Client: What part of the target does this nanobody cover?

Consultant: The site on YidP, an HTH-type transcriptional regulator from Klebsiella, spans several strands, helical segments and a loop. All structures and outcomes here are computer predictions, with no binding measured.

Client: The target sequence is: MGVTNYRNKVIEFTLLDAPPAIAQQLKIQPGEKVYYVRRLRLIDEVPILVENSYIPFATFPWLSVGNLEQSKFNYFKKECHITIIESHRSYTPVLATREQAELLQVAPNSLLLRVQSISYAQNRAIVDFSEIYQNTSKYNVKHITRR

The starting nanobody, numbered sequentially rather than by an antibody scheme, is: QVQLVESGGGLVQAGGSLRLSCAVSGRTDNILVTGWFRQAPGKEREFVAGIIWEGGTTYVADSAKGRFTISRDNAKNSVYLQMDSLKPEDTALYYCAARTVERTGSPRAGEVKIYWGQGTQVTVSS

Predicted starting complex, target first:
Amino acid sequence: MGVTNYRNKVIEFTLLDAPPAIAQQLKIQPGEKVYYVRRLRLIDEVPILVENSYIPFATFPWLSVGNLEQSKFNYFKKECHITIIESHRSYTPVLATREQAELLQVAPNSLLLRVQSISYAQNRAIVDFSEIYQNTSKYNVKHITRR
Amino acid sequence: QVQLVESGGGLVQAGGSLRLSCAVSGRTDNILVTGWFRQAPGKEREFVAGIIWEGGTTYVADSAKGRFTISRDNAKNSVYLQMDSLKPEDTALYYCAARTVERTGSPRAGEVKIYWGQGTQVTVSS
């Protein structure tokens, strides 16, 4: 790929009382405030993934849509002095929901890769729990084997 | 919308103290956090201190820790920055800011806005 036009489109940015399962994933108390963020990532205006993120409000009280349209982890590091030192990811093939198929411009029940990611800061606090649904048919990884 | 009016700036000798005030008026039921930023000549605006509207948790920049204290008067909707042990490098225009979340019926993301005051000058002489 010679040139890639990459952007994030924020499709939801709300403040919630953390649901119990989310509070458990973030290791915060139930009912503590979290941002719920949905972002669509586009390459050459083609949607390649949708990301649903839960981010603790108390750690990032000044987080904005503008920050989220750019690199959120870069914002964490440069403006909040919080460096992600470790991320734990799990990968699961799933079928697209109707909404996901519409967002990603794929056929109903297309195969997506779900990536669940928990990110740790330098003080070992969990600062991001994300579920990312990737379109596997529009993103090719070319592997060049040298013999 | 939210209106912010700063006061309390002025000229002070190094080692002195000032108390900045920010009167917050207009629509206040959707405020998430209020705080203070400053901008010295030729520098970018930088965060100084903030206070979360609900619960009152405070955040202070490293450059101000131990010297500056942010507080809020819930009854007056006012935010204060107590500045002690002032140094010449604290000279700047100080802005009050408030961050809100707009509860819209939009299918897009909820809109977060930042409102700024006009600023109050703090000058610390040696």
């Amino acid at each position: 790929m010679g040139v890639t036009n990459y952007r994030n489109k924020v499709i939801e940015f709300t403040l919630l009382d953390a649901p119990p399962a989310i509070a458990q994933q973030l290791k915060i108390q139930p009912g503590e405030k979290v941002y719920y963020v949905r972002r669509l990532r586009l390459i050459d205006e083609v949607p390649i993934l949708v990301e649903n993120s839960y981010i603790p409000f108390a750690t990032f009280p000044w987080l904005s849509v503008g920050n989220l349209e750019q690199s959120k982890f870069n914002y964490f590091k440069k403006e909040c002095h919080i460096t992600i030192i470790e991320s734990h990811r799990s990968y699961t093939p799933v079928l697209a929901t109707r909404e996901q198929a519409e967002l990603l411009q794929v056929a109903p029940n297309s195969l997506l890769l779900r990536v669940q990611s928990i990110s740790y800061a330098q003080n070992r606090a969990i600062v991001d729990f994300s579920e990312i649904y990737q379109n596997t048919s529009k993103y090719n990884v070319k592997h060049i084997t040298r013999r | 919308q939210v209106q912010l009016v700063e006061s309390g700036g002025g000229l002070v000798q190094a080692g002195g103290s000032l108390r900045l005030s920010c009167a917050v008026s207009g629509r206040t039921d959707n405020i998430l956090v209020t705080g203070w930023f400053r901008q010295a000549p030729g520098k970018e605006r930088e965060f100084v201190a903030g206070i979360i509207w609900e619960g009152g948790t405070t955040y202070v920049a490293d450059s101000a820790k131990g010297r500056f204290t942010i507080s809020r008067d819930n009854a007056k909707n006012s935010v204060y920055l107590q500045m002690d042990s002032l140094k010449p490098e604290d000279t700047a225009l100080y802005y009050c800011a408030a961050r809100t979340v707009e509860r819209t019926g939009s299918p897009r993301a909820g809109e977060v806005k930042i409102y700024w005051g006009q600023g109050t000058q703090v000058t610390v002489s040696s």

What does the binder swap Leu32Thr+Gly110Met do?

Consultant: These lie in CDR1 and CDR3, with contacts unknown because the starting design has no reliable placement. The predicted effect is negative. The variant's placement is also uncertain, so contacts cannot explain it. The start remains the template, the best design so far.

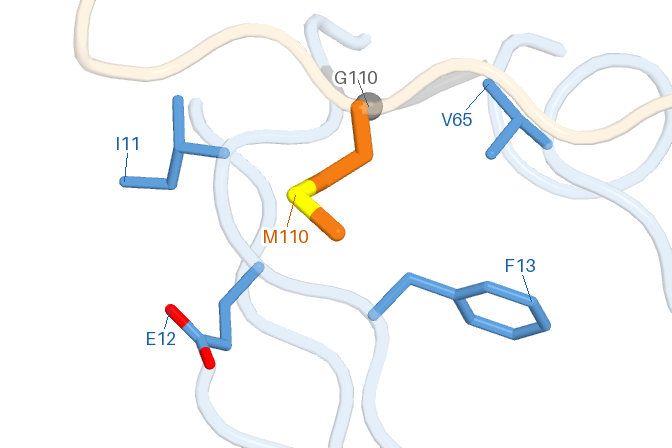
Gly110Met near target Ile11, Glu12, Phe13 and Val65, with the old binder overlaid on the new pose (old side chain gray, new orange, target blue). Throughout, dashed lines are the polar contacts of just the one model drawn; a bond that most other predictions lack is treated as absent in the text.

Client: And Ile52Phe+Tyr59Phe?

Consultant: Both are in CDR2, again without known contacts. The modelled interface improves greatly, and this becomes the template. The binder now docks convincingly, with Phe52 against target Phe57, Ala58 and Pro61, and Phe59 against Pro61. Aromatic rings probably suit this nonpolar patch, though neither swap can be credited alone.

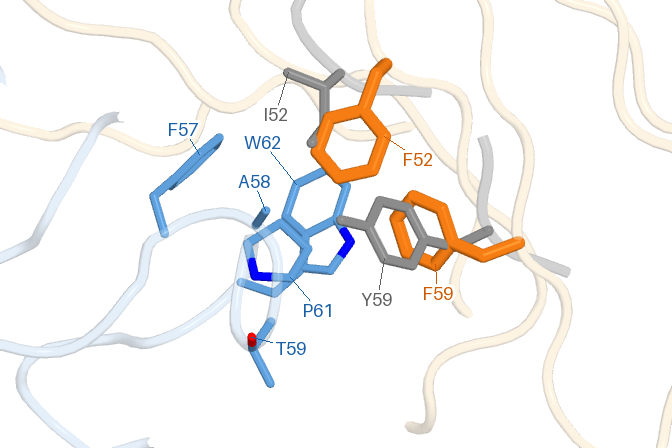
Ile52Phe+Tyr59Phe beside target Phe57, Ala58, Pro61 and Trp62.

Client: What about Leu32Arg+Arg99Leu?

Consultant: Binder Leu32 rests on target Leu15 and Phe57. Arg99, in CDR3, lies against target Phe57 and Trp62 and hydrogen-bonds to Tyr35 and the backbone of Pro61 and Leu63. The variant is predicted to bind far worse, with no dependable pose. Burying a charge at 32 or losing the bonds at 99 could each be responsible.

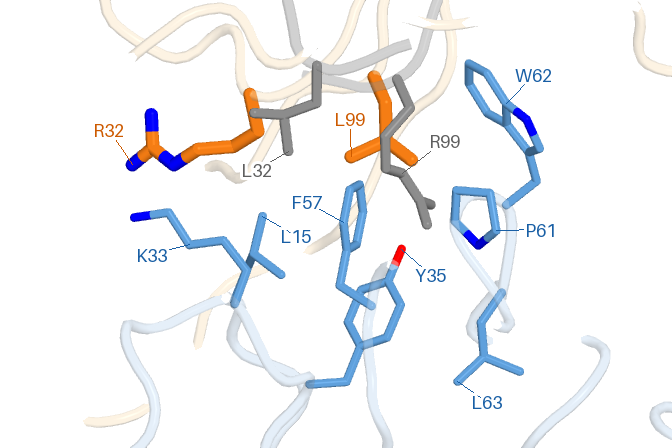
Leu32Arg+Arg99Leu with target Leu15, Tyr35, Phe57 and Trp62.

Client: How does Ala98Asp+Gly110Arg fare?

Consultant: In CDR3, Ala98 grazes target Trp62, while Gly110 forms a backbone-to-backbone hydrogen bond with target Leu15. The pair comes out far behind in the prediction, and the docking turns uncertain. Aspartate may be unwelcome beside the ring, or a large side chain may disturb the backbone pairing.

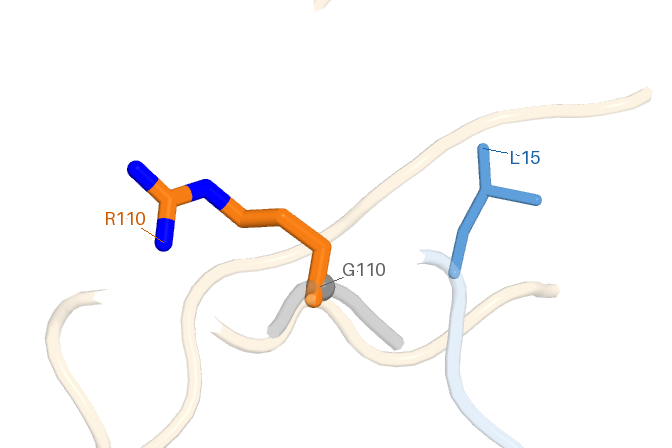
Gly110Arg beside target Leu15.

Client: What happens with Gly35Lys?

Consultant: Binder Gly35, in CDR1, only brushes target Trp62. The swap is expected to reduce affinity sharply, and no clear placement survives. A long, charged side chain probably crowds the space the tryptophan occupies.

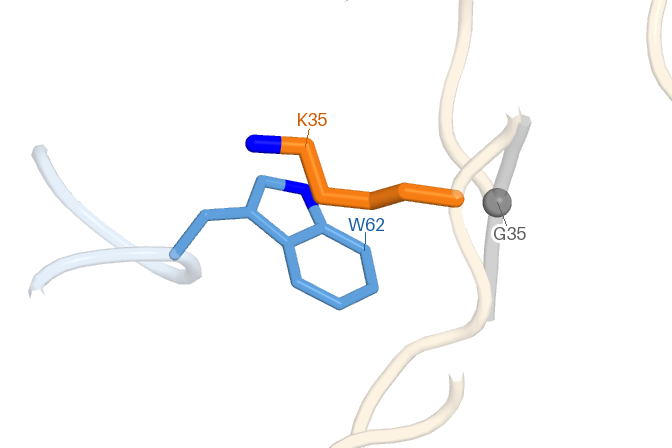
Gly35Lys beside target Trp62, with the variant overlaid on the earlier design's pose.

Client: And Leu32Ile?

Consultant: This changes the leucine lying on target Leu15 and Phe57. The modelled interface deteriorates severely, leaving no trustworthy pose. Isoleucine is just as hydrophobic but branches closer to the backbone, so shape may matter here.

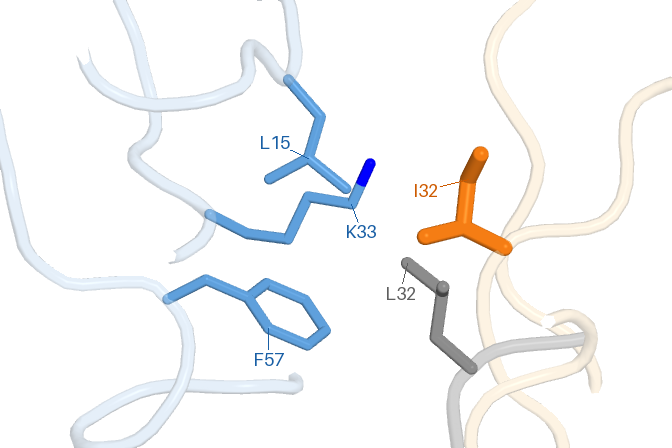
Leu32Ile among target Leu15, Lys33 and Phe57.

Client: What does the step with Ala109Gln show?

Consultant: Ala109, in CDR3, skims target Thr14, Leu15 and Leu16. Predicted binding is essentially unchanged, so the template stays. Glutamine hydrogen-bonds to Thr14 and leans on Thr14 and Leu16, a reminder that added contacts need not bring a gain.

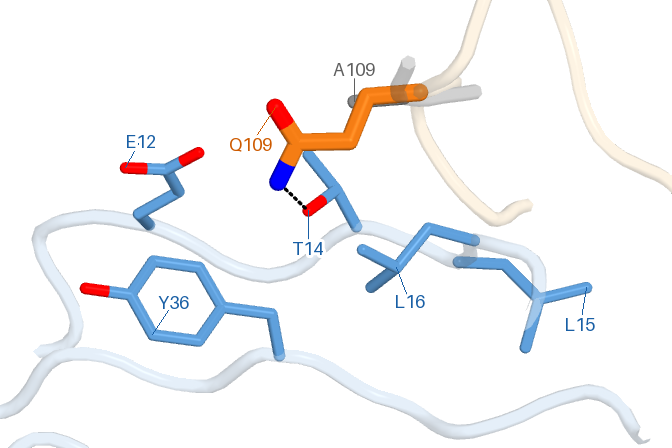
Ala109Gln beside target Thr14, Leu15 and Leu16.

Client: What about Arg99Pro+Ala109Arg?

Consultant: This replaces both the arginine bonded to target Tyr35, Pro61 and Leu63 and the alanine near Thr14. The predicted effect is strongly negative, with no settled pose. Proline cannot supply those hydrogen bonds and restricts the backbone, a plausible cause, though the swaps are not separated.

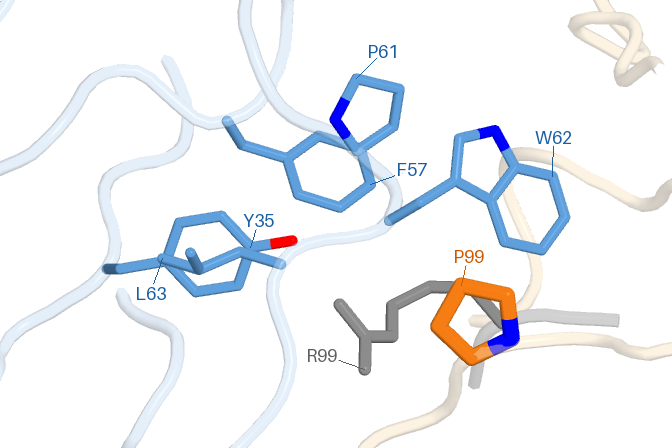
Arg99Pro with target Tyr35, Phe57, Pro61, Trp62 and Leu63.

Client: And Arg99Pro+Val112Pro?

Consultant: Alongside the same arginine, this changes CDR3's Val112, which sits on target Phe13, Leu15 and Tyr35. The variant is predicted to bind much worse, and its placement is unreliable. Losing Arg99 is the common thread, so this says little about position 112.

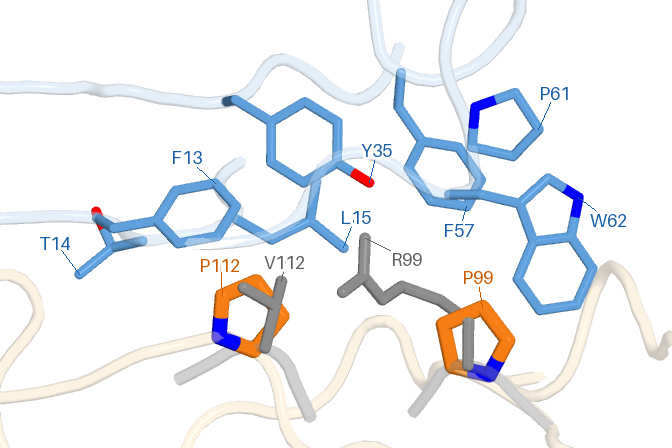
Arg99Pro+Val112Pro with target Phe13, Leu15, Tyr35 and Trp62.

Client: How does Thr34Asn+Ala109Arg do?

Consultant: Thr34, in CDR1, has marginal contact with target Trp62, as Ala109 does with Thr14 through Leu16. The pair comes out ahead in the prediction and becomes the template. Asn34 still just grazes Trp62, while Arg109 forms a salt bridge with target Glu12 and lies against Tyr36. That charge pairing may help, but either swap could account for the gain.

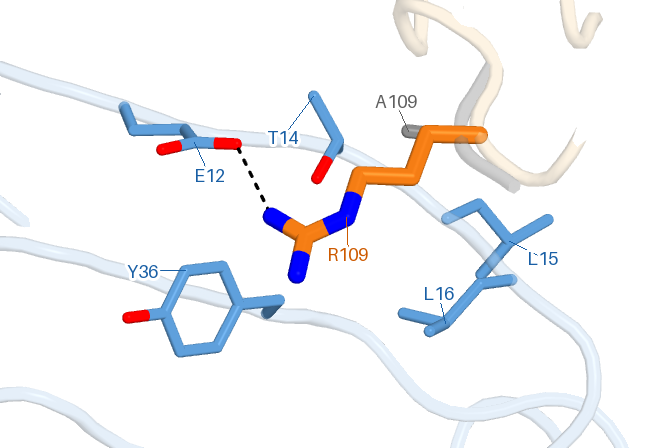
Ala109Arg with target Glu12, Thr14, Leu16 and Tyr36.

Client: What about Arg99Met?

Consultant: Arg99 is still stacked against target Phe57 and Trp62, with its hydrogen bonds in place. This swap is expected to reduce affinity drastically, and the pose becomes doubtful. Methionine offers a long nonpolar chain but no hydrogen-bond donors. Like the leucine and proline variants, it suggests that arginine's polar tip is needed.

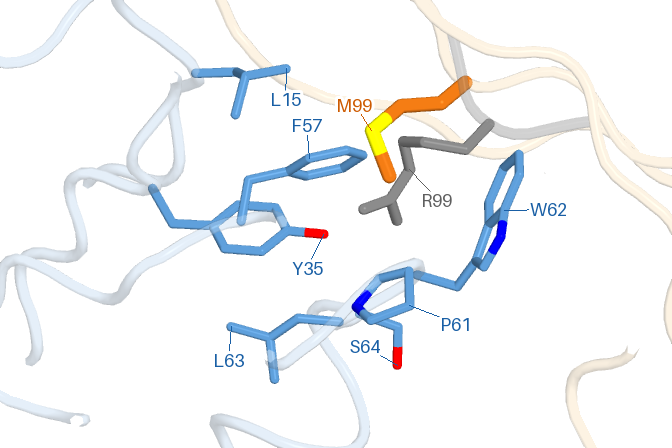
Arg99Met among target Tyr35, Phe57, Pro61, Trp62 and Leu63.

Client: And Val112Pro by itself?

Consultant: The valine contacts target Phe13, Leu15 and Tyr35. The modelled interface improves, and the swap joins the template. Pro112 keeps those partners and adds Thr14, while binder Arg109 gains contact with target Leu16. The ring may hold CDR3 in a shape that fits the strand. Its earlier pairing probably suffered from Arg99Pro.

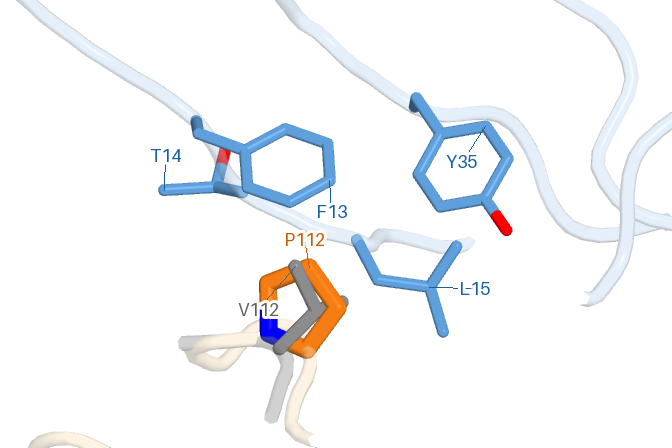
Val112Pro against target Phe13, Thr14, Leu15 and Tyr35.

Client: What does Val33Ala do?

Consultant: Binder Val33, in CDR1, touches target Phe57 and Trp62. The predicted effect is about neutral, and the template keeps valine. Alanine retains only the Trp62 contact, so reaching Phe57 from here seems dispensable.

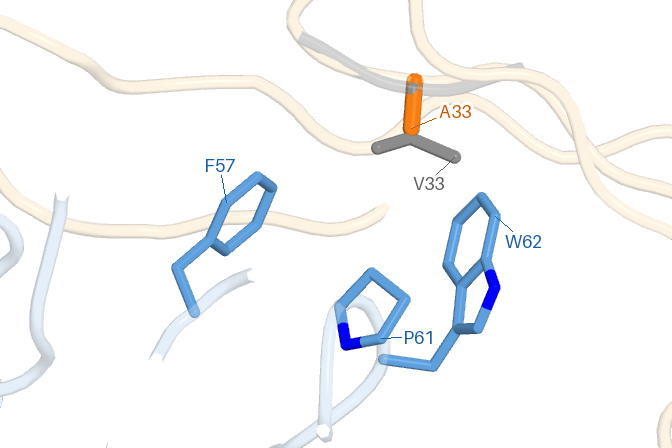
Val33Ala near target Phe57, Pro61 and Trp62.

Client: How about Pro112Leu?

Consultant: The proline covers target Phe13, Thr14, Leu15 and Tyr35. Leucine is predicted to bind worse, so proline stays. The partners are the same, although binder Arg109 picks up target Tyr36 and Val33 loses Phe57. With both valine and leucine trailing, proline's rigidity may matter more than bulk.

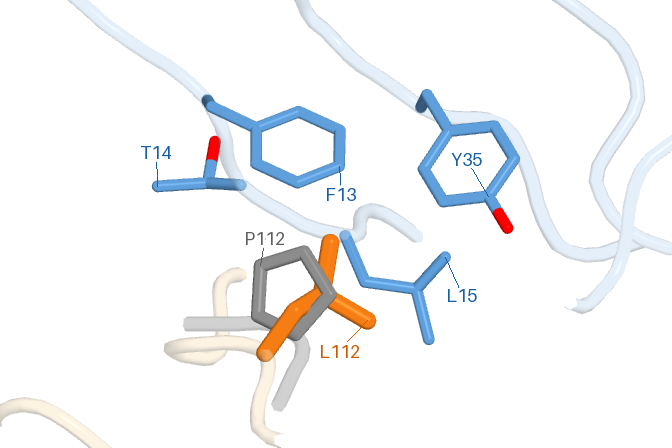
Pro112Leu against target Phe13, Thr14, Leu15 and Tyr35.

Client: And Leu32Asp?

Consultant: In this template, Leu32 lies against target Lys33 and Phe57. The variant comes out far behind in the prediction. Asp32 merely brushes target Leu15, and binder Val33 loses Phe57. Despite the nearby lysine, a short, charged side chain seems a poor substitute for leucine's nonpolar fit.

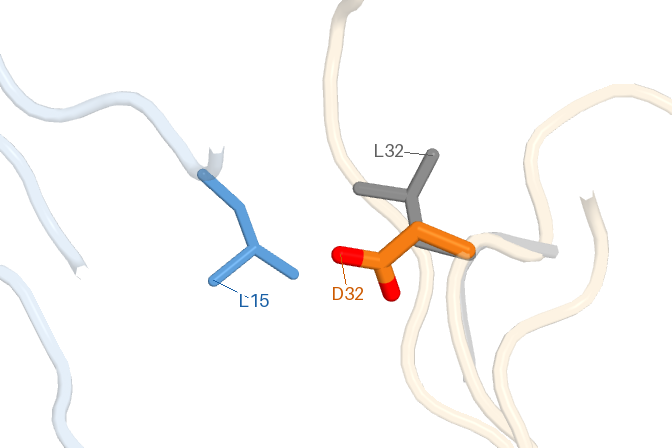
Leu32Asp near target Leu15, with the old binder overlaid on the new pose.

Client: Which design is best overall?

Consultant: The one carrying Thr34Asn+Ile52Phe+Tyr59Phe+Ala109Arg+Val112Pro. It is predicted to bind far better than the start, with a confidently modelled interface.

Its sequence is: QVQLVESGGGLVQAGGSLRLSCAVSGRTDNILVNGWFRQAPGKEREFVAGIFWEGGTTFVADSAKGRFTISRDNAKNSVYLQMDSLKPEDTALYYCAARTVERTGSPRRGEPKIYWGQGTQVTVSS

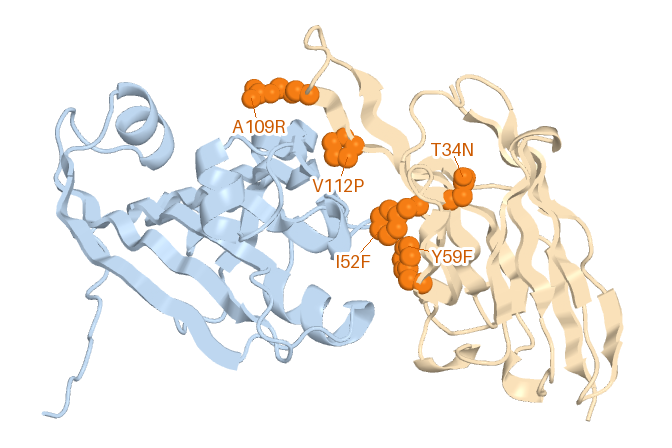
The final complex, target pale blue and binder pale orange, with side chains that differ from the start as orange spheres.

Client: So what does this target want from a binder?

Consultant: The predictions favor nonpolar cover over target Phe57, Pro61 and Trp62. The binder's Phe52 and Phe59 meet Pro61, and Leu32 fits against Phe57. Val33, Ala97, Ile114 and framework Phe37 and Phe47 surround Trp62. Arginine is favored at 99, where it combines packing with hydrogen bonds to the target loop's backbone.

Along the target strand, they favor proline at binder 112 and backbone pairing from Gly110 to Leu15 and Arg108 to Asp17, the latter with a salt bridge too. Position 109 is more tolerant: Arg109 ends up against Leu16, without its Glu12 salt bridge.

They argue against replacing Arg99, substituting Leu32 even with isoleucine, or putting lysine at binder 35. Adding charges at 98 and 110 together is also disfavored.